# Reshaping a helical minibinder against a 2'-5' RNA ligase

The binder covers a surface of the 2'-5' RNA ligase from Candidatus Giovannonibacteria where exposed strands run between two helices. One helix offers a patch of leucines, the other a tryptophan among acidic residues, and the strands mix aromatic and polar groups.

Target sequence: MRYCIVYLLFGEAKAAHEKLTAEIADKFGVFRLNGYFPPHITLRRPFETDSIEEIGSLVDKFAEVHSQSTLELKGFNYFRKDVVYVDAFPSLETLKTIEELGISLRTFPGLEFDDFEKELKLHATVAYKDKKIEEKFDEIWDWVSEKNFDFDVELDNISILKKQNNVWILHKQYFLK

Starting binder sequence: MSAELRELERAFRRLFRGYARRIRRYVKENGFSPEERGEFHRYIKQLYYAFLRAFLRAERAAQ

Predicted starting complex, target first:
């Protein structure tokens, strides 16, 4: 079974992200990301496991002993002209928490070799998984880069998503102190 | 010890936000292309994370 571990956006930031992904899809005719993936920041890239209950128990224990910390969602950027995203600027405490989570997760078989933490640059994707994005990149980026996105949020959850019926759904959510 | 590092980190974040905002405004108002502005945003993000990791390394070394 295929899973990933994420921070799920909430409140006004979630609503703004949902609105923006829908607007991009409607305006440019690209893949509608909302409905496929809830608004999120990836903490551990997708993996396959038969041991999700054990991983869930580790995440639960981790969340019980780590305090919430601040994260600023501000502005936009892109990768390779085929992924557009909201930028994320963690506090030192948030970055530290996310790196410590990664260290803990590497204790599980099949999770040992993810270098995501070494180059951890947090982001919340708003357009991806469509060749039309690259074809229309200048239009999409010109339009998106003029939008405002500026929210101070708390890293209040670590959530496990499961890929089921070709969409990502919530498997389990753990709240930090 | 970590109280001093937290204060330095907060001071950095405040300065960085102001500097980043001014650069973003400058490149927008002075006719930089969307691609050029994206390049500046990526550079700004890289600098931010580099400084945060330096604070984290300093904190770990002090423990």
């Amino acid at each position: 079974m295929r899973y990933c571990i994420v921070y799920l956006l909430f409140g006004e930031a979630k609503a703004a992200h949902e609105k923006l992904t829908a607007e991009i899809a409607d305006k440019f005719g690209v893949f509608r990301l909302n409905g496929y993936f809830p608004p999120h920041i990836t903490l551990r890239r997708p993996f396959e496991t038969d041991s999700i209950e054990e991983i869930g128990s580790l995440v639960d224990k981790f969340a019980e002993v780590h305090s919430q910390s601040t994260l600023e969602l501000k502005g936009f950027n892109y990768f390779r002209k085929d992924v557009v995203y909201v930028d994320a600027f963690p506090s030192l405490e948030t970055l530290k928490t996310i790196e410590e989570l990664g260290i803990s997760l590497r204790t599980f078989p099949g999770l040992e070799f993810d270098d995501f933490e070494k180059e951890l640059k947090l982001h919340a994707t708003v357009a991806y998984k469509d060749k039309k994005i690259e074809e229309k990149f200048d239009e999409i980026w010109d339009w998106v880069s003029e939008k405002n996105f500026d929210f101070d949020v708390e890293l209040d959850n670590i959530s496990i998503l499961k890929k089921q019926n070709n969409v990502w759904i919530l498997h389990k959510q753990y709240f930090l102190k | 010890m970590s109280a001093e590092l937290r204060e330095l980190e907060r001071a950095f974040r405040r300065l960085f936000r102001g500097y980043a905002r001014r650069i973003r405004r400058y490149v927008k108002e002075n006719g930089f292309s969307p691609e050029e502005r994206g390049e500046f945003h990526r550079y700004i993000k890289q600098l931010y994370y580099a400084f945060l990791r330096a604070f984290l390394r300093a904190e770990r070394a002090a423990q």

All structures here are computed, and the effect of each substitution is inferred from those predictions rather than measured. The binder has 63 residues and two helices, and every residue named with a higher number belongs to the target. Each mutant is built on the best design so far and compared with it.

## The strands and their flanking helices

For the mutant E9D+K45I+Y48W, the predicted verdict is neutral for binding, so the starting design stays. D9 and W48 keep the hydrogen bonds their predecessors make to the backbone of target L92 and P90. I45 gives up the lysine's salt bridge to target D87 but still lies against D87 and F89. New contacts from binder H41 and I44 may offset that loss.

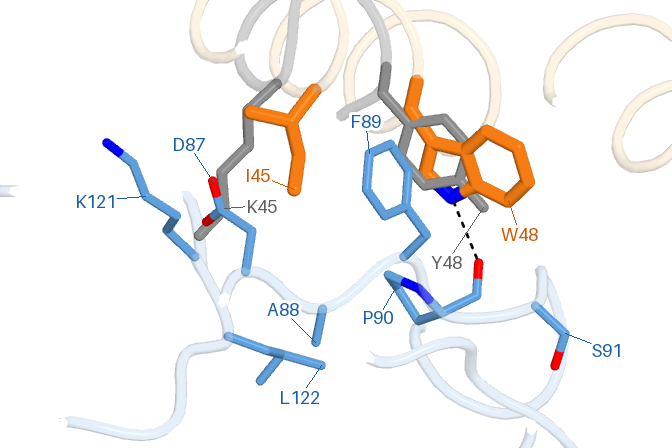
K45I and Y48W near target D87, F89 and P90, with old side chains in gray, new ones in orange and target residues in blue. Here and below, any dashes link polar atoms that lie close in one sampled model; the text goes by what most predictions agree on, which may be fewer bonds.

Once F16E+P34H+E59L is in the sequence, predicted affinity is lower, and the mutant is dropped. H34 adds hydrogen bonds to target D142 and S145. However, E16 loses the phenylalanine's contact with target F89, and L59 cannot keep the salt bridge to target K96. The losses seem to outweigh the gain, though no single substitution can be blamed.

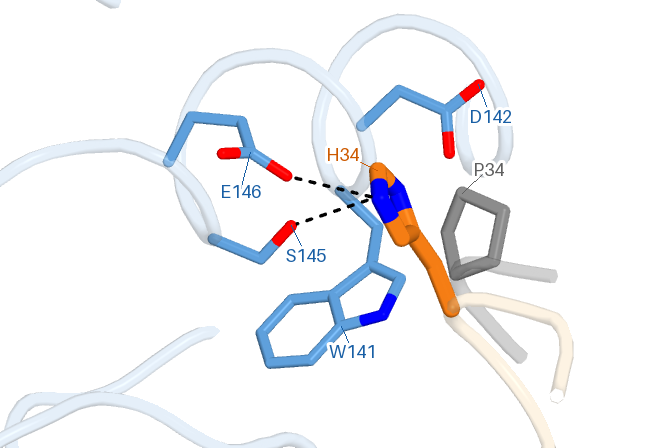
P34H beside target W141, D142, S145 and E146.

When introduced into the starting binder, E35D+Y49H+R53A is predicted to impair binding and is set aside. Binder Y49 hydrogen-bonds to the backbone of target A88 and L122 while its ring rests against P90, L95 and L120. The shorter histidine keeps only the P90 contact. A53 loses the salt bridge to target E99, and D35 still pairs with K81 but sits near the like-charged D138.

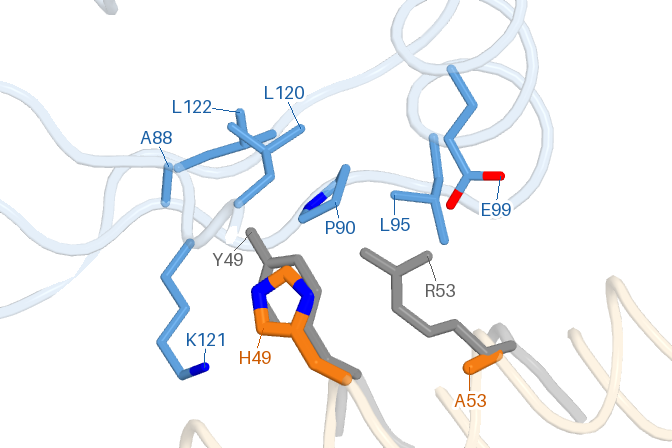
Y49H and R53A with target A88, P90, L95, E99 and L122.

P34K+H41R+R53Y probably makes no difference to computed binding and is not kept. K34 trades the proline's contacts with target W141 for a salt bridge to D142, while R41 reaches W141. Y53 replaces the salt bridge to target E99 with a hydrogen bond and lies along L95 and E119, which suggests that a large polar ring can stand in for arginine here.

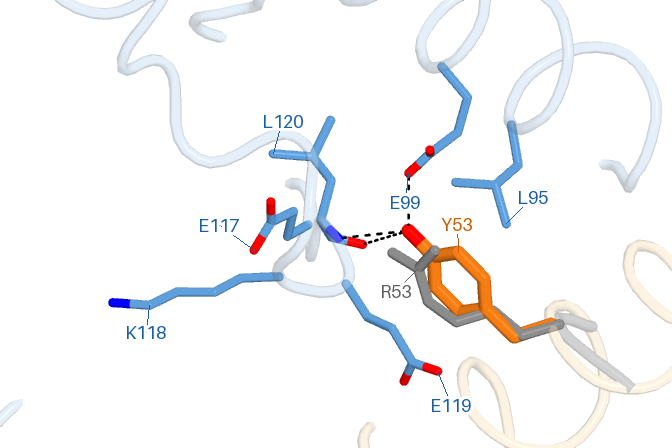
R53Y among target L95, E99, E119 and L120.

The prediction for R13Y+Y49W+R60I is strongly destabilizing for binding, and the mutant is discarded. No reliable bound arrangement emerges, so its contacts cannot be read. Beforehand, R13 touches target S91 and R60 only grazes E99. Y49W is a plausible suspect, since tryptophan is bulkier and lacks the tyrosine's hydroxyl, but it is not tested alone.

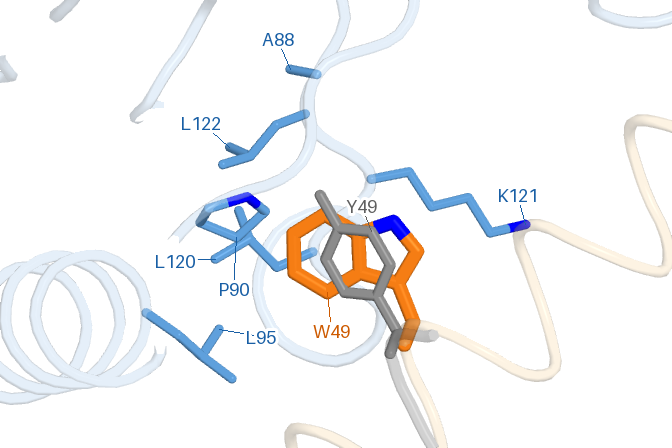
Y49W and the target site formed by A88, P90, L95 and L122.

## The leucine patch and the middle of the interface

With F55L in place, affinity is expected to be higher, and this mutant becomes the best design so far. Both side chains rest against target L92, while farther away binder R42 gains a hydrogen bond to the backbone of Y78. Leucine may fit the patch more comfortably than a rigid ring, but the contacts do not clearly explain the gain.

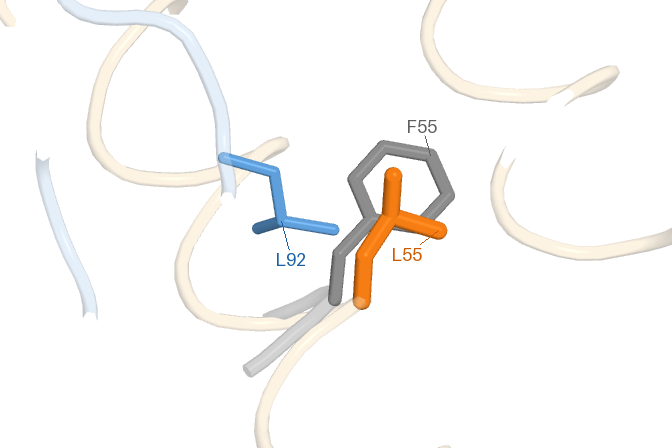
F55L next to target L92.

Adding R13W+H41M+K45L has essentially no predicted effect on binding, so it is not carried forward. W13 shifts from target S91 to E72 and F89, and M41, like the histidine, only brushes N77. L45 loses the salt bridge to target D87 but touches F89 and K121. Again, a nonpolar side chain at position 45 appears tolerable.

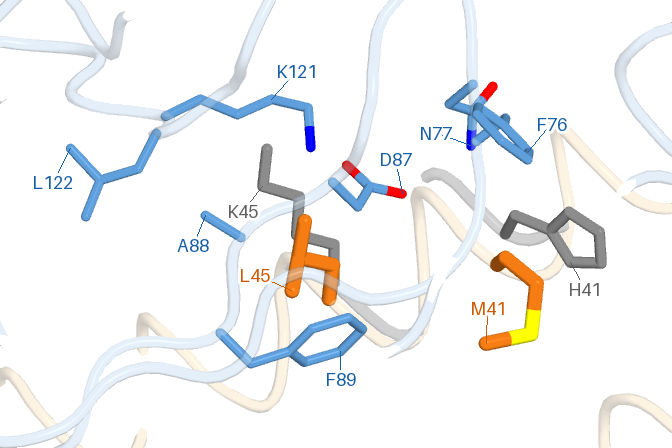
K45L and H41M near target N77, D87, F89 and K121.

P34K+R42A+L52Q probably impairs binding severely, according to the prediction, and is rejected. K34 pairs with target D142, while A42 loses the hydrogen bonds to N77 and Y78. Binder L52 nestles among target P90, L92 and L95, whereas Q52 loses L95 and bonds to the P90 backbone. Placing a polar amide in this greasy patch is a likely cost, although the mutant does not separate it from the others.

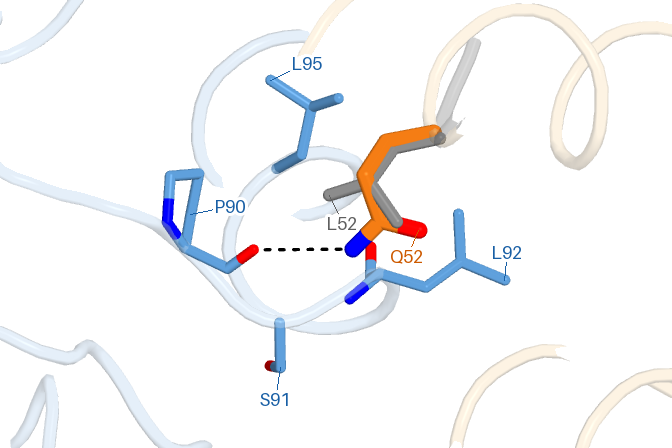
L52Q with target P90, L92 and L95.

Y48L on its own is computed to be destabilizing for binding, so the tyrosine stays. Y48 covers target F89 and P90 and hydrogen-bonds to the P90 backbone, whereas leucine retains only F89. The earlier W48 keeps both the covering and the bond, so this site seems to favor an aromatic ring that can donate a hydrogen bond.

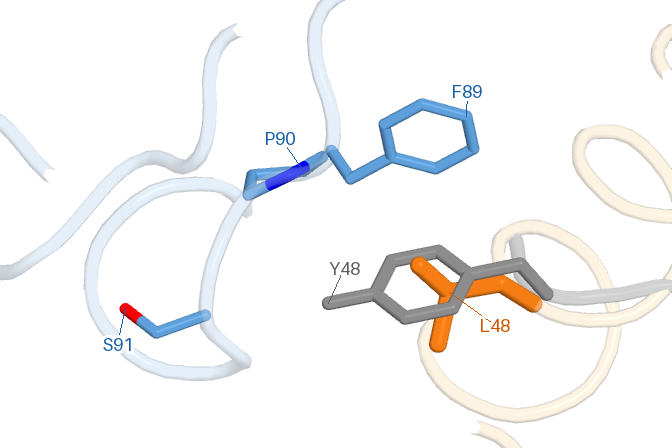
Y48L against target F89, P90 and S91.

## Along the second helix and at the N-terminus

Once H41R+Q46D is in the sequence, predicted affinity rises, making this the best design so far. H41 scarcely meets the target, but the longer arginine reaches the F76 backbone and forms a salt bridge with D87. Q46 has no lasting contact, whereas D46 pairs with target K121. Both new charges find opposite ones, and the credit cannot be divided between them.

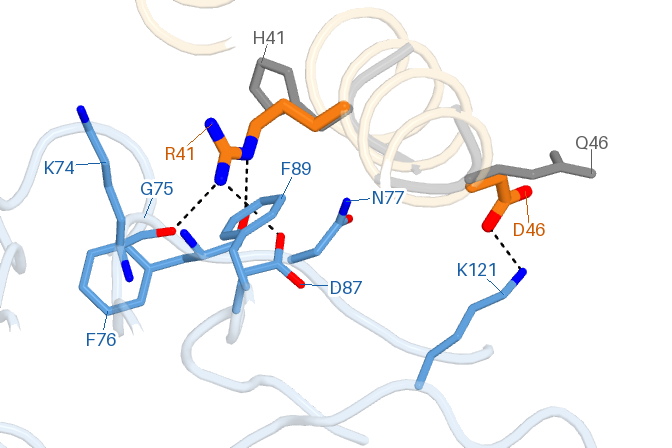
H41R and Q46D with target F76, D87 and K121.

Introducing G38A leaves modelled binding about the same, and the glycine is retained. The backbone hydrogen bond to target N77 persists, and the added methyl group touches Y78 and W141. There is room for it, but it brings no clear benefit in this sequence.

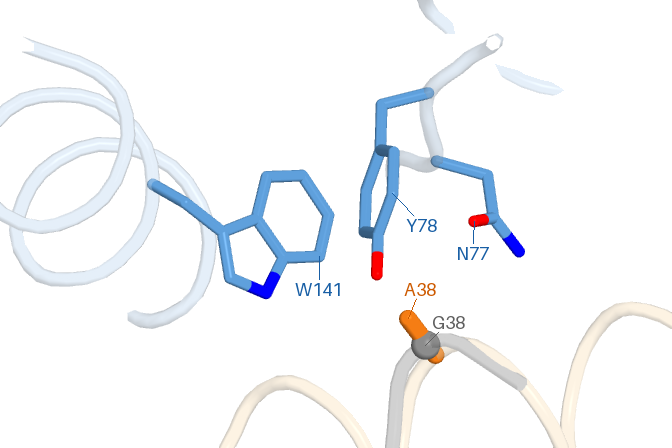
G38A beside target N77, Y78 and W141.

E35G+Y49E+R53Q is predicted to impair binding greatly and is dropped. E49 holds none of the tyrosine's contacts, plausibly because a carboxylate suits neither nonpolar neighbors nor backbone carbonyls. Q53 keeps only a hydrogen bond to target E99, and G35 exchanges the K81 salt bridge for a backbone bond to Y78. Every mutant that replaces binder Y49 has fared worse, though always with other substitutions present.

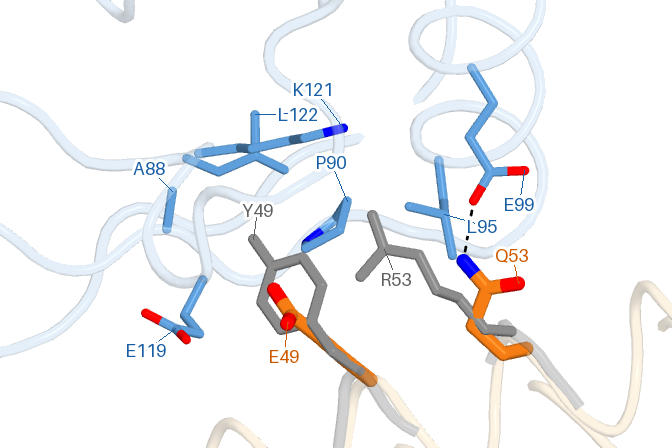
Y49E and R53Q near target P90, L95, E99 and L122.

For M1F, the computed verdict is neutral for binding, and the methionine stays. The ring extends the contact from target L92 to E93 and K96, while binder E9 and R13 lose contacts nearby. Extra touching from a potentially mobile chain end may be worth little.

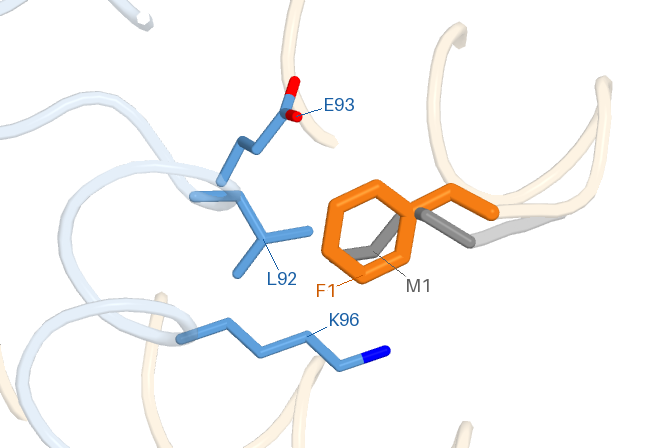
M1F with target L92, E93 and K96.

With R42A alone, affinity is expected to be about unchanged, and the substitution is not adopted. Alanine loses the hydrogen bonds to target N77 and Y78, so these appear dispensable here. That points further toward L52Q as the main problem in P34K+R42A+L52Q, although the surrounding sequence has since changed.

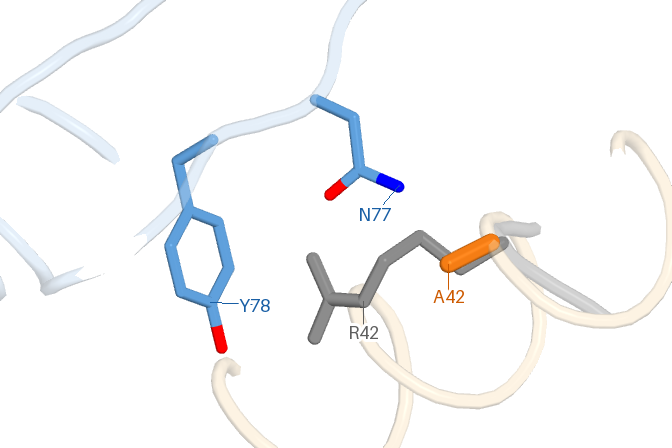
R42A next to target N77 and Y78.

## Around the target's tryptophan and neighboring strands

When introduced into this binder, F16H+P34K+G38A is predicted to improve binding, and it becomes the best design so far. K34 gives up a backbone hydrogen bond to target W141 but forms salt bridges with D142 and E146. A38 tucks against target Y78 and W141, while H16 only grazes F89. Since G38A alone is neutral, the gain may depend on the combination.

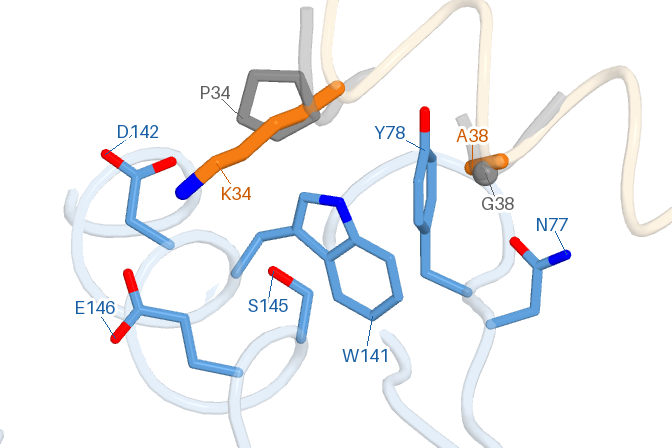
P34K and G38A with target Y78, W141, D142 and E146.

K34R+Y48R probably impairs binding, as modelled, and is not kept. R34 turns from target E146 toward D138, Y78 and W141, keeping its salt bridge to D142. R48 touches F89 but loses the contact and hydrogen bond with P90. This repeats the loss seen with Y48L, making position 48 the likelier cause.

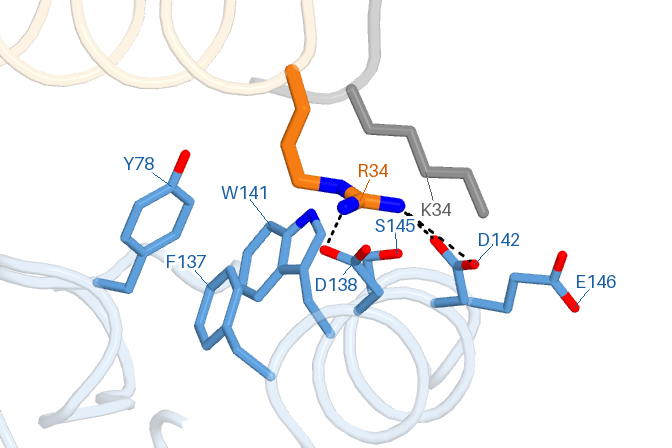
K34R among target Y78, D138, W141, D142 and E146.

The reversal A38G is predicted to be destabilizing for binding, so the alanine stays. Glycine no longer holds target N77, Y78 or W141 closely, and binder K34 loses its salt bridge to E146. The methyl group therefore matters in this sequence, unlike in the earlier one. Perhaps it supplies the W141 contact lost with P34, or steadies the helix that carries K34.

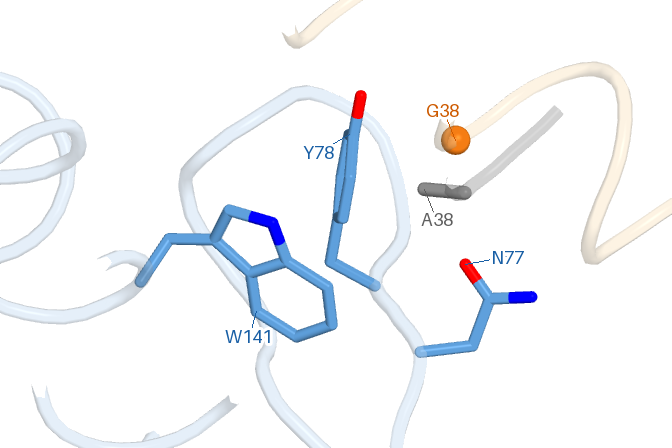
A38G beside target N77, Y78 and W141.

Once E9D+K45M is in the sequence, predicted affinity is essentially unchanged, and the best design so far stands. D9 preserves the contacts with target L92. M45 lies against target D87 and F89 without the salt bridge or the bond to the L122 backbone. As with isoleucine and leucine, the hydrocarbon contact seems to be enough.

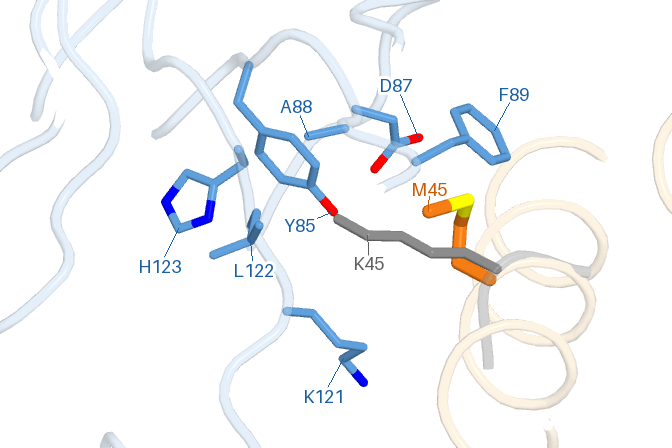
K45M with target D87, F89 and L122.

## The whole interface

The best design overall carries F16H+P34K+G38A+H41R+Q46D+F55L. It is predicted to bind far better than the start, with a confidently modelled interface.

Final binder sequence: MSAELRELERAFRRLHRGYARRIRRYVKENGFSKEERAEFRRYIKDLYYAFLRALLRAERAAQ

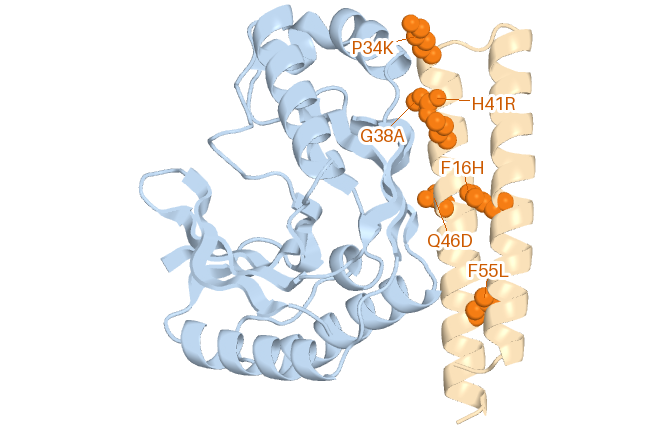
The final complex, with the target in pale blue, the binder in pale orange and side chains that differ from the start as orange spheres.

The predictions favor an interface carried by the binder's second helix. Position 48 wants an aromatic hydrogen-bond donor over target F89 and P90, and position 49 a tyrosine reaching the backbone of A88 and L122. Leucines at 52, 55 and 56 cover the patch around target L92, with direct support for leucine over phenylalanine at 55.

Around this core, the favored design matches the target's charges: binder K34 faces D142 and E146, D46 faces K121, and R53 faces E99. R41 reaches the F76 backbone, though its salt bridge to D87 does not persist in the final model. With K34 present, alanine is preferred to glycine at 38, against target Y78 and W141. Binder positions 1, 9, 42 and 45 appear more forgiving.

The changes to avoid are removing the ring at 48 and, on the evidence of combined mutants, replacing Y49, making position 52 polar or shortening the side chain at 53.